User: The target is a glutaredoxin domain-containing protein from Cuscuta epithymum: MAEMVNDLANEHPVVLFRKDEECCQCESIISLVQGNYGASLQIYNLDEQEEGDAMKEHLQSLGQLPAVYMGGNHLGSTEELLSMSITGTLKPTLLQVGAIFL

My starting antibody Fv is: VH: EVQLVQSGAEVKKPGASVKVSCEASGYTFTDYIYNWVRQATGQGPEWMGWMYPEDDITGYAQKFQGRVTLTGDTSISTAYMELSSLRSEDTAVYYCARLAYLDRNSRGQYFDLWGRGTLVTVSS VL: DIVMTQSPSILSASVGDRVTITCRASQTIYKLLAWYQQKPAEAPKLLIYKASTLLSGVPSRFSGSGSGTEFTLTISSLQPDDFGIYYCQQSKEYPLNFGQGTKVEIK

In silico complex, binder last:
């Protein structure tokens, strides 16, 4: 399942994997990425994915859900995205991975 | 028409610095990220770094960290590359290139518009 | 750093020939690869991105394939305008490394 997650994560600049749409933590991630920066965000609801249960198990072995990938790399936690915004590193990273489409 | 116009060829002595300009025309300069790539005779292109003029943000290849400075002047739609402490192995054609926006929400950094190149010759 | 290795270094061919150029990455780059054409005294020109997607305006005789670590550029019927040097470029991570090039020259 690592290959399937990595394939999906490498197709898009920023990818959010979540169980379903009832993810309260995801609202702040979506608002930050799409709202504040106008950046592209690909969202996968794992309950809707082929092999979704196996992908959840793999992602939970790396950390917790929701899981964020930037430029194909797993972010250590969802709070890492918010910390990057506070420290000023988020916008440069979003530009580098092509998430801001001008 | 859409183009990048680079400054003319330069001849420098070892230890000097060079500053190459790259003027954007036919489109909005601040809408794009600019990359610098050099190419020595008979060799493949070598990526040096990128610069986003809207926010004055840069990233450098580790090989050039400390010697290269990428800047922009939004008032004249011009990007600059300055390379210091020149050596003979810095003799190359230096290109500016614009990062392409080809597919929305798709990974990949590719260059769809290039300047014609600036030959920098470093000799004693 | 991801090392990009091209083969062959030089390819001699005639107009009308089918030519194939190979690019190998030192680690997986998924499909994050571009092909460029460079004519003498000119800047590189983007032909293909995402390993197989032709840039608008590029002739259909050009095609790209591959994923992971092995990639090919194919010219189905070489034309006089196609002689030059071809480079691959990985776009998985910085530094954005290029291959050393493949020169396609007239036989």
């Amino acid at each position: 399942m690592a290959e399937m997650v990595n394939d999906l994560a490498n197709e898009h600049p920023v990818v959010l994997f979540r169980k379903d749409e009832e993810c309260c933590q995801c609202e702040s991630i979506i608002s930050l990425v799409q709202g504040n920066y106008g950046a592209s965000l690909q969202i996968y609801n794992l309950d809707e994915q082929e092999e979704g249960d196996a992908m959840k198990e793999h992602l939970q072995s790396l950390g917790q859900l929701p899981a964020v990938y930037m430029g194909g790399n797993h972010l250590g936690s969802t709070e890492e995205l918010l910390s990057m915004s506070i420290t000023g590193t988020l916008k440069p990273t979003l530009l580098q991975v092509g998430a801001i489409f001008l | 028409e859409v183009q990048l116009v680079q400054s003319g060829a330069e001849v420098k002595k070892p230890g000097a610095s060079v500053k190459v300009s790259c003027e954007a025309s036919g489109y909005t300069f601040t809408d794009y990220i600019y990359n610098w790539v050099r190419q020595a005779t008979g060799q493949g292109p070598e990526w040096m770094g990128w610069m986003y003029p809207e926010d004055d943000i840069t990233g450098y290849a580790q090989k050039f960290q400390g010697r290269v400075t990428l800047t922009g002047d939004t008032s004249i739609s011009t990007a600059y590359m300055e390379l210091s402490s020149l050596r003979s192995e810095d003799t190359a054609v230096y290109y500016c290139a614009r990062l392409a926006y080809l597919d929305r929400n798709s990974r990949g950094q590719y260059f769809d518009l290039w300047g014609r190149g600036t030959l920098v010759t470093v000799s004693s | 750093d991801i090392v990009m290795t091209q083969s062959p270094s030089i390819l001699s061919a005639s107009v009308g020939d089918r030519v194939t150029i190979t690019c190998r990455a030192s680690q997986t780059i998924y499909k994050l690869l571009a092909w460029y054409q460079q004519k003498p005294a000119e800047a590189p020109k983007l032909l293909i991105y995402k390993a197989s997607t032709l840039l608008s305006g590029v002739p259909s005789r050009f095609s790209g394939s591959g994923s992971g670590t092995e990639f090919t550029l194919t010219i189905s019927s070489l034309q006089p305008d196609d002689f030059g040097i071809y480079y691959c470029q990985q776009s998985k991570e910085y530094p954005l490394n290029f291959g050393q090039g493949t020169k396609v020259e007239i036989k």

Where is the site?

Model: It spans the target's helical N6 to E11, the H12/P13 loop, S40 to Q42, G71/G72, the K91 to V97 helix, and F101/L102. All structures and binding effects here are computational predictions, not measurements. Numbering is sequential along each chain. Binder residues carry HC (heavy chain) or LC (light chain); the rest are the target's.

User: HC D31 grazes L102 and LC L32 grazes N10. HC R107 hydrogen-bonds to N10 and the G71 backbone, lying against N10 through P13. Can HC D31P + HC R107D + LC L32I be regarded as beneficial?

Model: No, it is predicted to be strongly detrimental, with no reliable pose. Replacing the well-connected arginine with a short acid near E11 is a plausible cause, though the swaps aren't separated.

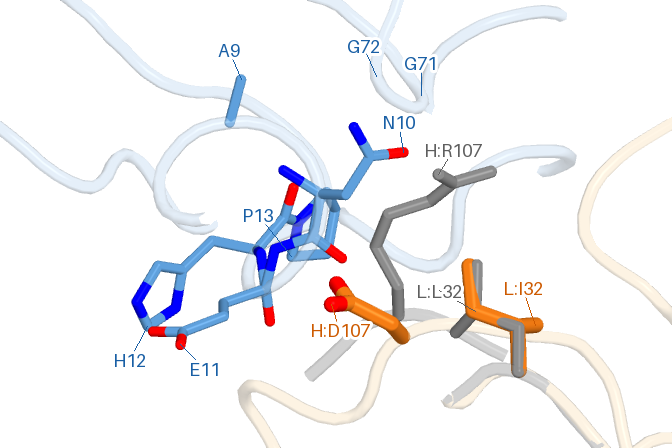
HC R107D and LC L32I on the earlier pose near N10, E11 and G71, with old side chains gray, new ones orange and target residues blue. Only one of the repeated predictions is pictured each time, with dashes for its possible hydrogen bonds; a bond that most other predictions lack is treated as absent in the text.

User: HC I57 rests on P92. Would ordering HC I57P give me a better binder?

Model: No, a worse one is predicted. Proline only brushes P92, and LC Y94 loses Q96, while HC N105 trades packing on S40 for a hydrogen bond. Isoleucine probably covers P92's nonpolar ring better.

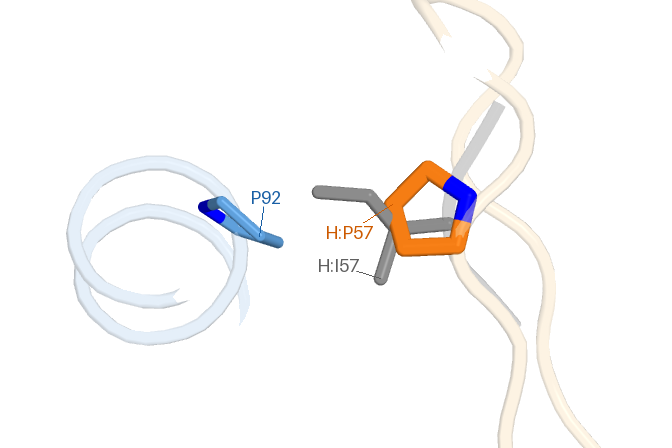
HC I57P beside P92, with the old binder laid onto the new pose.

User: HC I33 contacts L95, HC Y52 contacts L95 and L102, and LC L32 skims N10. Might HC I33G + HC Y52F + LC L32G bind more poorly?

Model: Yes, much poorer binding is expected, and no dependable complex emerges. The glycines may strip away packing and loosen the loops, but the lost tyrosine hydroxyl could also matter.

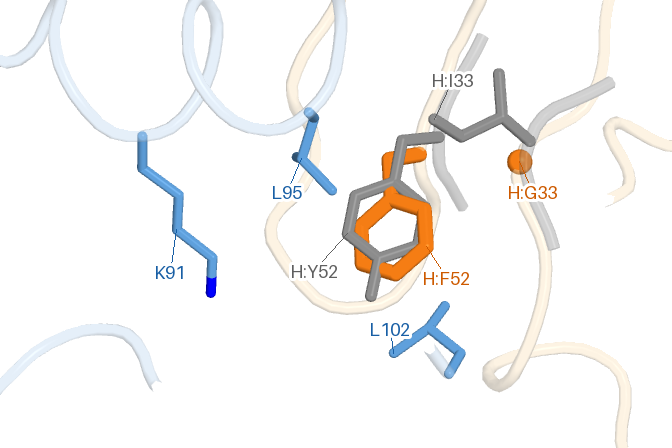
HC Y52F and HC I33G near K91, L95 and L102.

User: Besides HC Y52 on those leucines, HC Y101 lies against F101 and L102, and LC Y30 against N10. Evaluate HC Y52H + HC Y101N + LC Y30K: better, worse or equivalent?

Model: Far worse in the predictions, with no trustworthy placement. Shedding several aromatic surfaces together may cost too much packing; no single swap can be blamed.

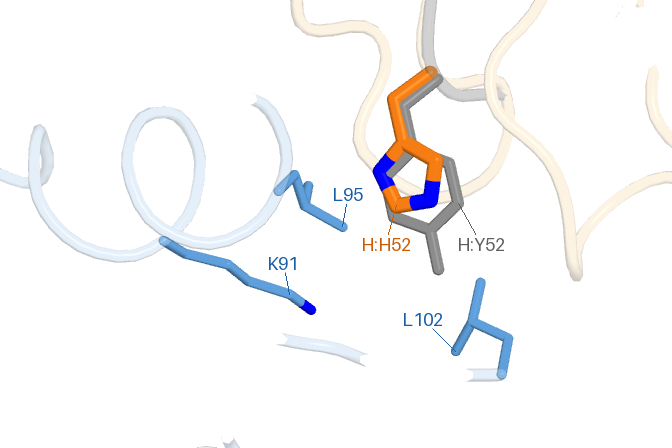
HC Y52H on the earlier pose, near K91, L95 and L102.

User: HC N105 hydrogen-bonds to H12 and Q42 and touches S40, while HC D103 grazes F101. Would changing them and the leucine-facing HC Y52, as HC Y52N + HC D103Y + HC N105D, bind weaker or stronger than the incumbent?

Model: Much weaker, the modelling suggests, and the pose is uncertain. Aspartate lacks asparagine's side-chain hydrogen-bond donor, and HC N52 offers the leucines little nonpolar surface. Either could contribute.

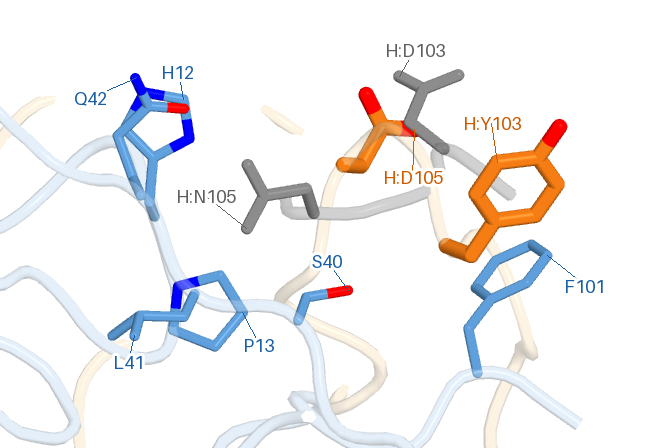
HC N105D and HC D103Y on the earlier pose, near H12, Q42 and F101.

User: HC S106 skims E11 and P13, while HC Y52 and HC Y101 flank L102. Can HC Y52W + HC Y101S + HC S106P be considered beneficial?

Model: No, it is computed to be highly detrimental, without a credible pose. Tryptophan might crowd the leucines, serine might fall short of F101, or proline might distort CDR-H3.

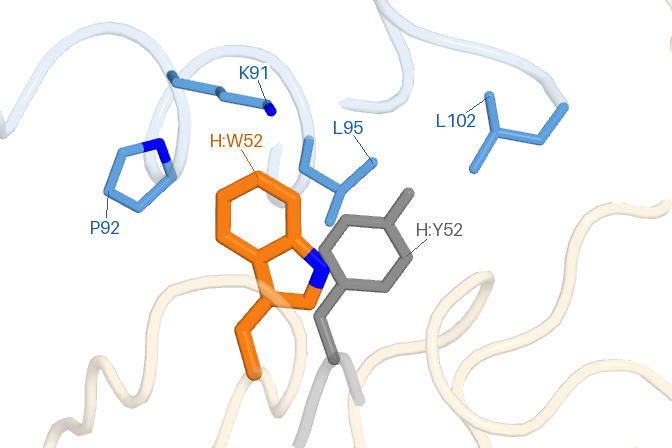
HC Y52W near K91, P92, L95 and L102.

User: Take just HC N105, the partner of H12, S40 and Q42. Would ordering HC N105Y get me a better binder?

Model: No, the prediction is a worse binder. The backbone bond to H12 survives and the HC R104 backbone gains one to S40, but the side-chain bonds to H12 and Q42 vanish. A small amide seems to suit this polar spot better than a bulky ring.

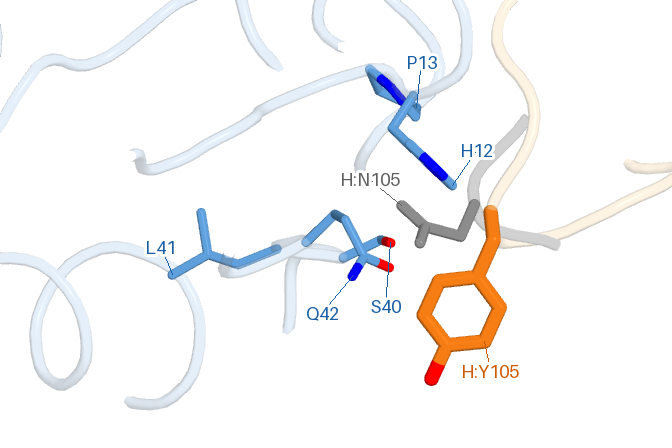
HC N105Y near H12, S40 and Q42.

User: LC Y30 leans on N10, LC K92 grazes it, and LC Y94 meets Q96. Might LC Y30P + LC K92R + LC Y94F bind more poorly?

Model: Yes, far poorer binding is expected, with no well-defined complex. The proline is my suspect, since it removes a broad ring and constrains CDR-L1, but it isn't isolated.

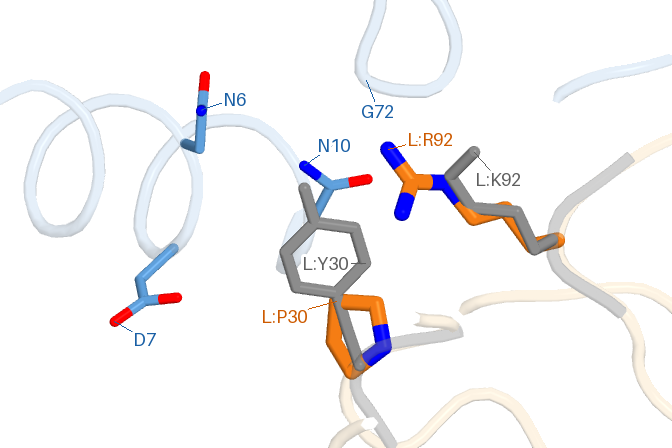
LC Y30P and LC K92R on the earlier pose, near N6, D7 and N10.

User: Back to HC I57, which covers P92. How does HC I57D rate: better, worse or equivalent?

Model: It is predicted to be far worse; this swap alone leaves no reliable pose. Burying a charge against P92 is probably costly. Together with the proline result, that suggests a need for nonpolar bulk.

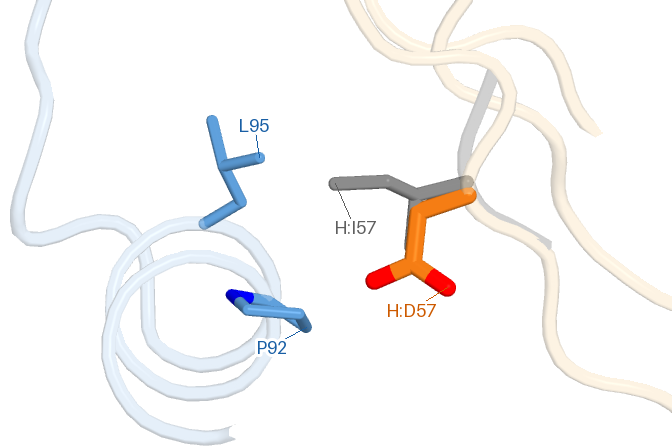
HC I57D on the earlier pose, near P92 and L95.

User: HC R104 rests on F101, HC N105 bonds to H12 and Q42, and HC R107 to N10 and G71. Would HC R104D + HC N105M + HC R107H bind weaker or stronger?

Model: Much weaker, by prediction. HC D104 still touches F101, but HC M105 makes no lasting contact. HC H107 keeps most of the packing and bonds to the N10 backbone, yet loses the G71 bond. HC Y101 also leaves F101, and LC Y94 leaves Q96. Small packing gains elsewhere apparently cannot replace the lost hydrogen bonds.

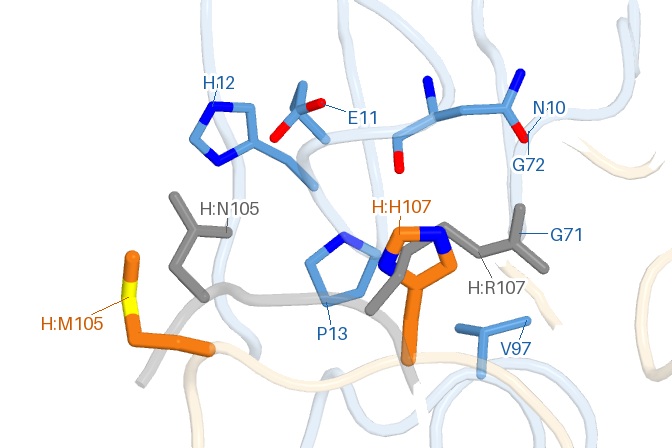
HC R107H and HC N105M near N10, H12, P13 and G71.

User: HC D31 brushes L102, HC W50 lies against Q96, and HC R107 bridges N10 and G71. Can HC D31L + HC W50T + HC R107N be regarded as beneficial?

Model: No, it is modelled as severely detrimental, with no convincing placement. Shrinking large side chains on both sides of the site may leave gaps.

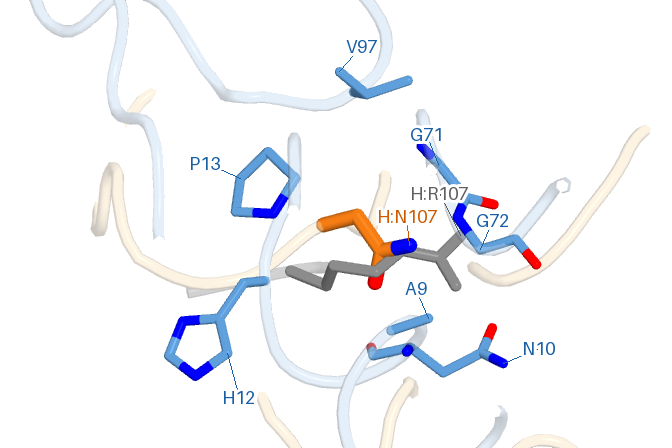
HC R107N near N10, H12, P13 and G71.

User: HC Y101 contacts F101 and L102. Would ordering HC Y101Q give me a better binder?

Model: Yes, a better binder is predicted, and it becomes the incumbent. Glutamine touches the same residues, so the contacts don't explain the gain. The ring is evidently dispensable; the earlier asparagine and serine came with other swaps and can't be judged alone.

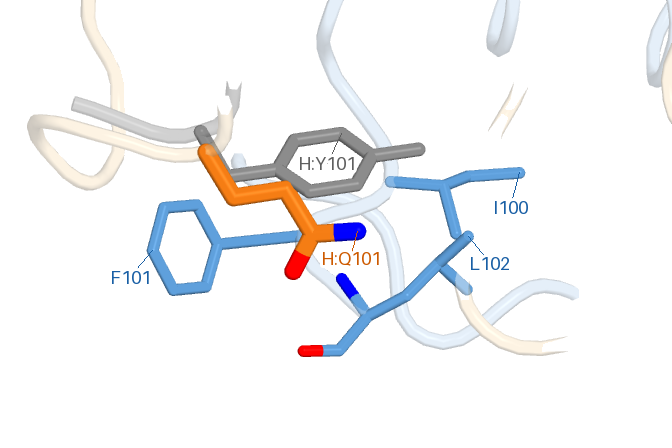
HC Y101Q near I100, F101 and L102.

User: HC L102 skims F101, HC N105 bonds to H12 and Q42, and LC Y94 meets Q96. Might adding HC L102I + HC N105R + LC Y94F make binding poorer?

Model: Yes, poorer binding is expected. HC I102 drifts out of contact, while LC F94 keeps Q96. HC R105 retains its backbone bond to H12 and a bond to Q42, but loses the side-chain bond to H12 and packing on H12 and S40. That may outweigh new contacts from HC W50 to L95 and HC I57 to K91 and L95.

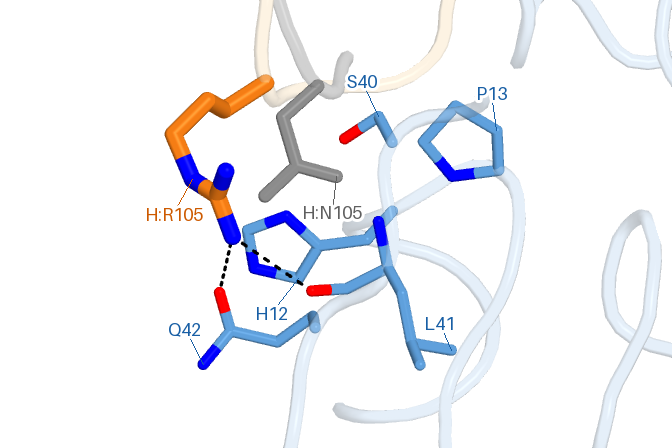
HC N105R near H12, S40 and Q42.

User: The incumbent's HC N105 still engages H12, S40 and Q42. Evaluate HC N105Y on this background.

Model: A far worse binder, computationally. Tyrosine keeps the backbone bond to H12 and touches S40, and HC R104 adds bonds to G38 and S40. Asparagine's side-chain bonds are again missing, the likely reason.

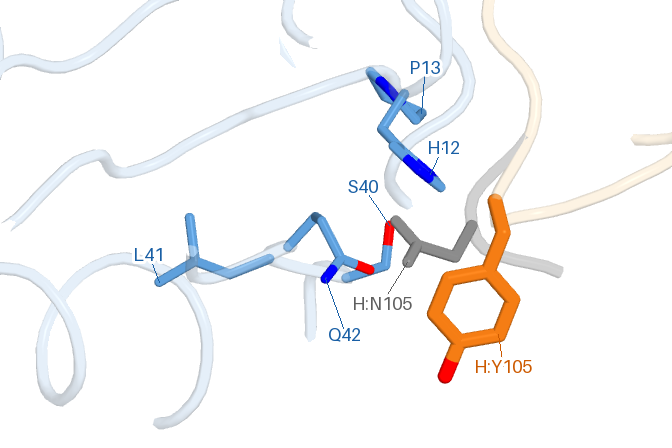
HC N105Y beside H12, P13, S40 and Q42.

User: HC Y32 grazes L102, HC I33 sits against L95, and HC L99 has no lasting target contact. Would HC Y32H + HC I33V + HC L99E bind weaker or stronger than the incumbent?

Model: Stronger, the predictions say, so all three swaps carry forward. HC H32 still grazes L102, HC V33 only brushes L95 and L102, and HC E99 stays off the target. HC W50 now reaches L95, perhaps because valine leaves room, but no swap can take sole credit.

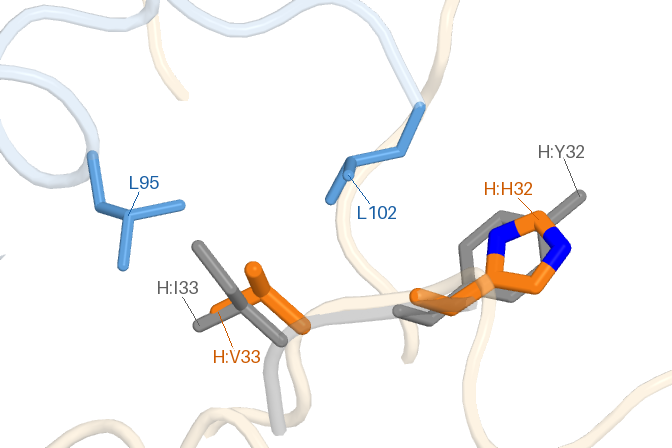
HC I33V and HC Y32H near L95 and L102.

User: Which design is best overall?

Model: The one with HC Y32H + HC I33V + HC L99E + HC Y101Q, predicted to bind far better than the start, with a confidently modelled interface: VH: EVQLVQSGAEVKKPGASVKVSCEASGYTFTDHVYNWVRQATGQGPEWMGWMYPEDDITGYAQKFQGRVTLTGDTSISTAYMELSSLRSEDTAVYYCAREAQLDRNSRGQYFDLWGRGTLVTVSS VL: DIVMTQSPSILSASVGDRVTITCRASQTIYKLLAWYQQKPAEAPKLLIYKASTLLSGVPSRFSGSGSGTEFTLTISSLQPDDFGIYYCQQSKEYPLNFGQGTKVEIK

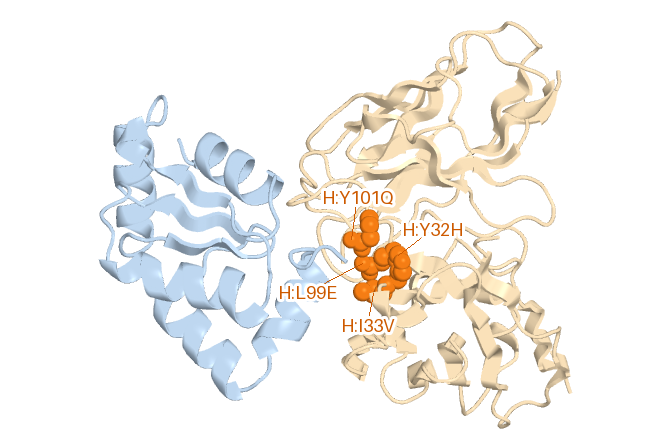
The final complex, with the target pale blue, the binder pale orange and changed side chains as orange spheres.

User: What does this target want from a binder?

Model: The predictions favor nonpolar cover for P92, L95 and L102, supplied by HC I57 and the aromatic HC W50 and HC Y52, with acidic HC D55 forming a salt bridge to K91. Glutamine is preferred to tyrosine at HC 101, and in the final model it also hydrogen-bonds to the L102 backbone.

The polar side favors a small amide at HC N105 for H12 and Q42, and apparently the long HC R107 for N10 and G71. HC R104 covers F101, HC Q109 bonds to the Q96 backbone, LC Y30 meets N6 and N10, and LC Y94 meets Q96.

The clearest things to avoid are aspartate or proline at HC 57 and tyrosine at HC 105. Replacing HC W50, HC Y52, HC R107 or LC Y30 also looks unfavorable, though that evidence comes only from combined swaps.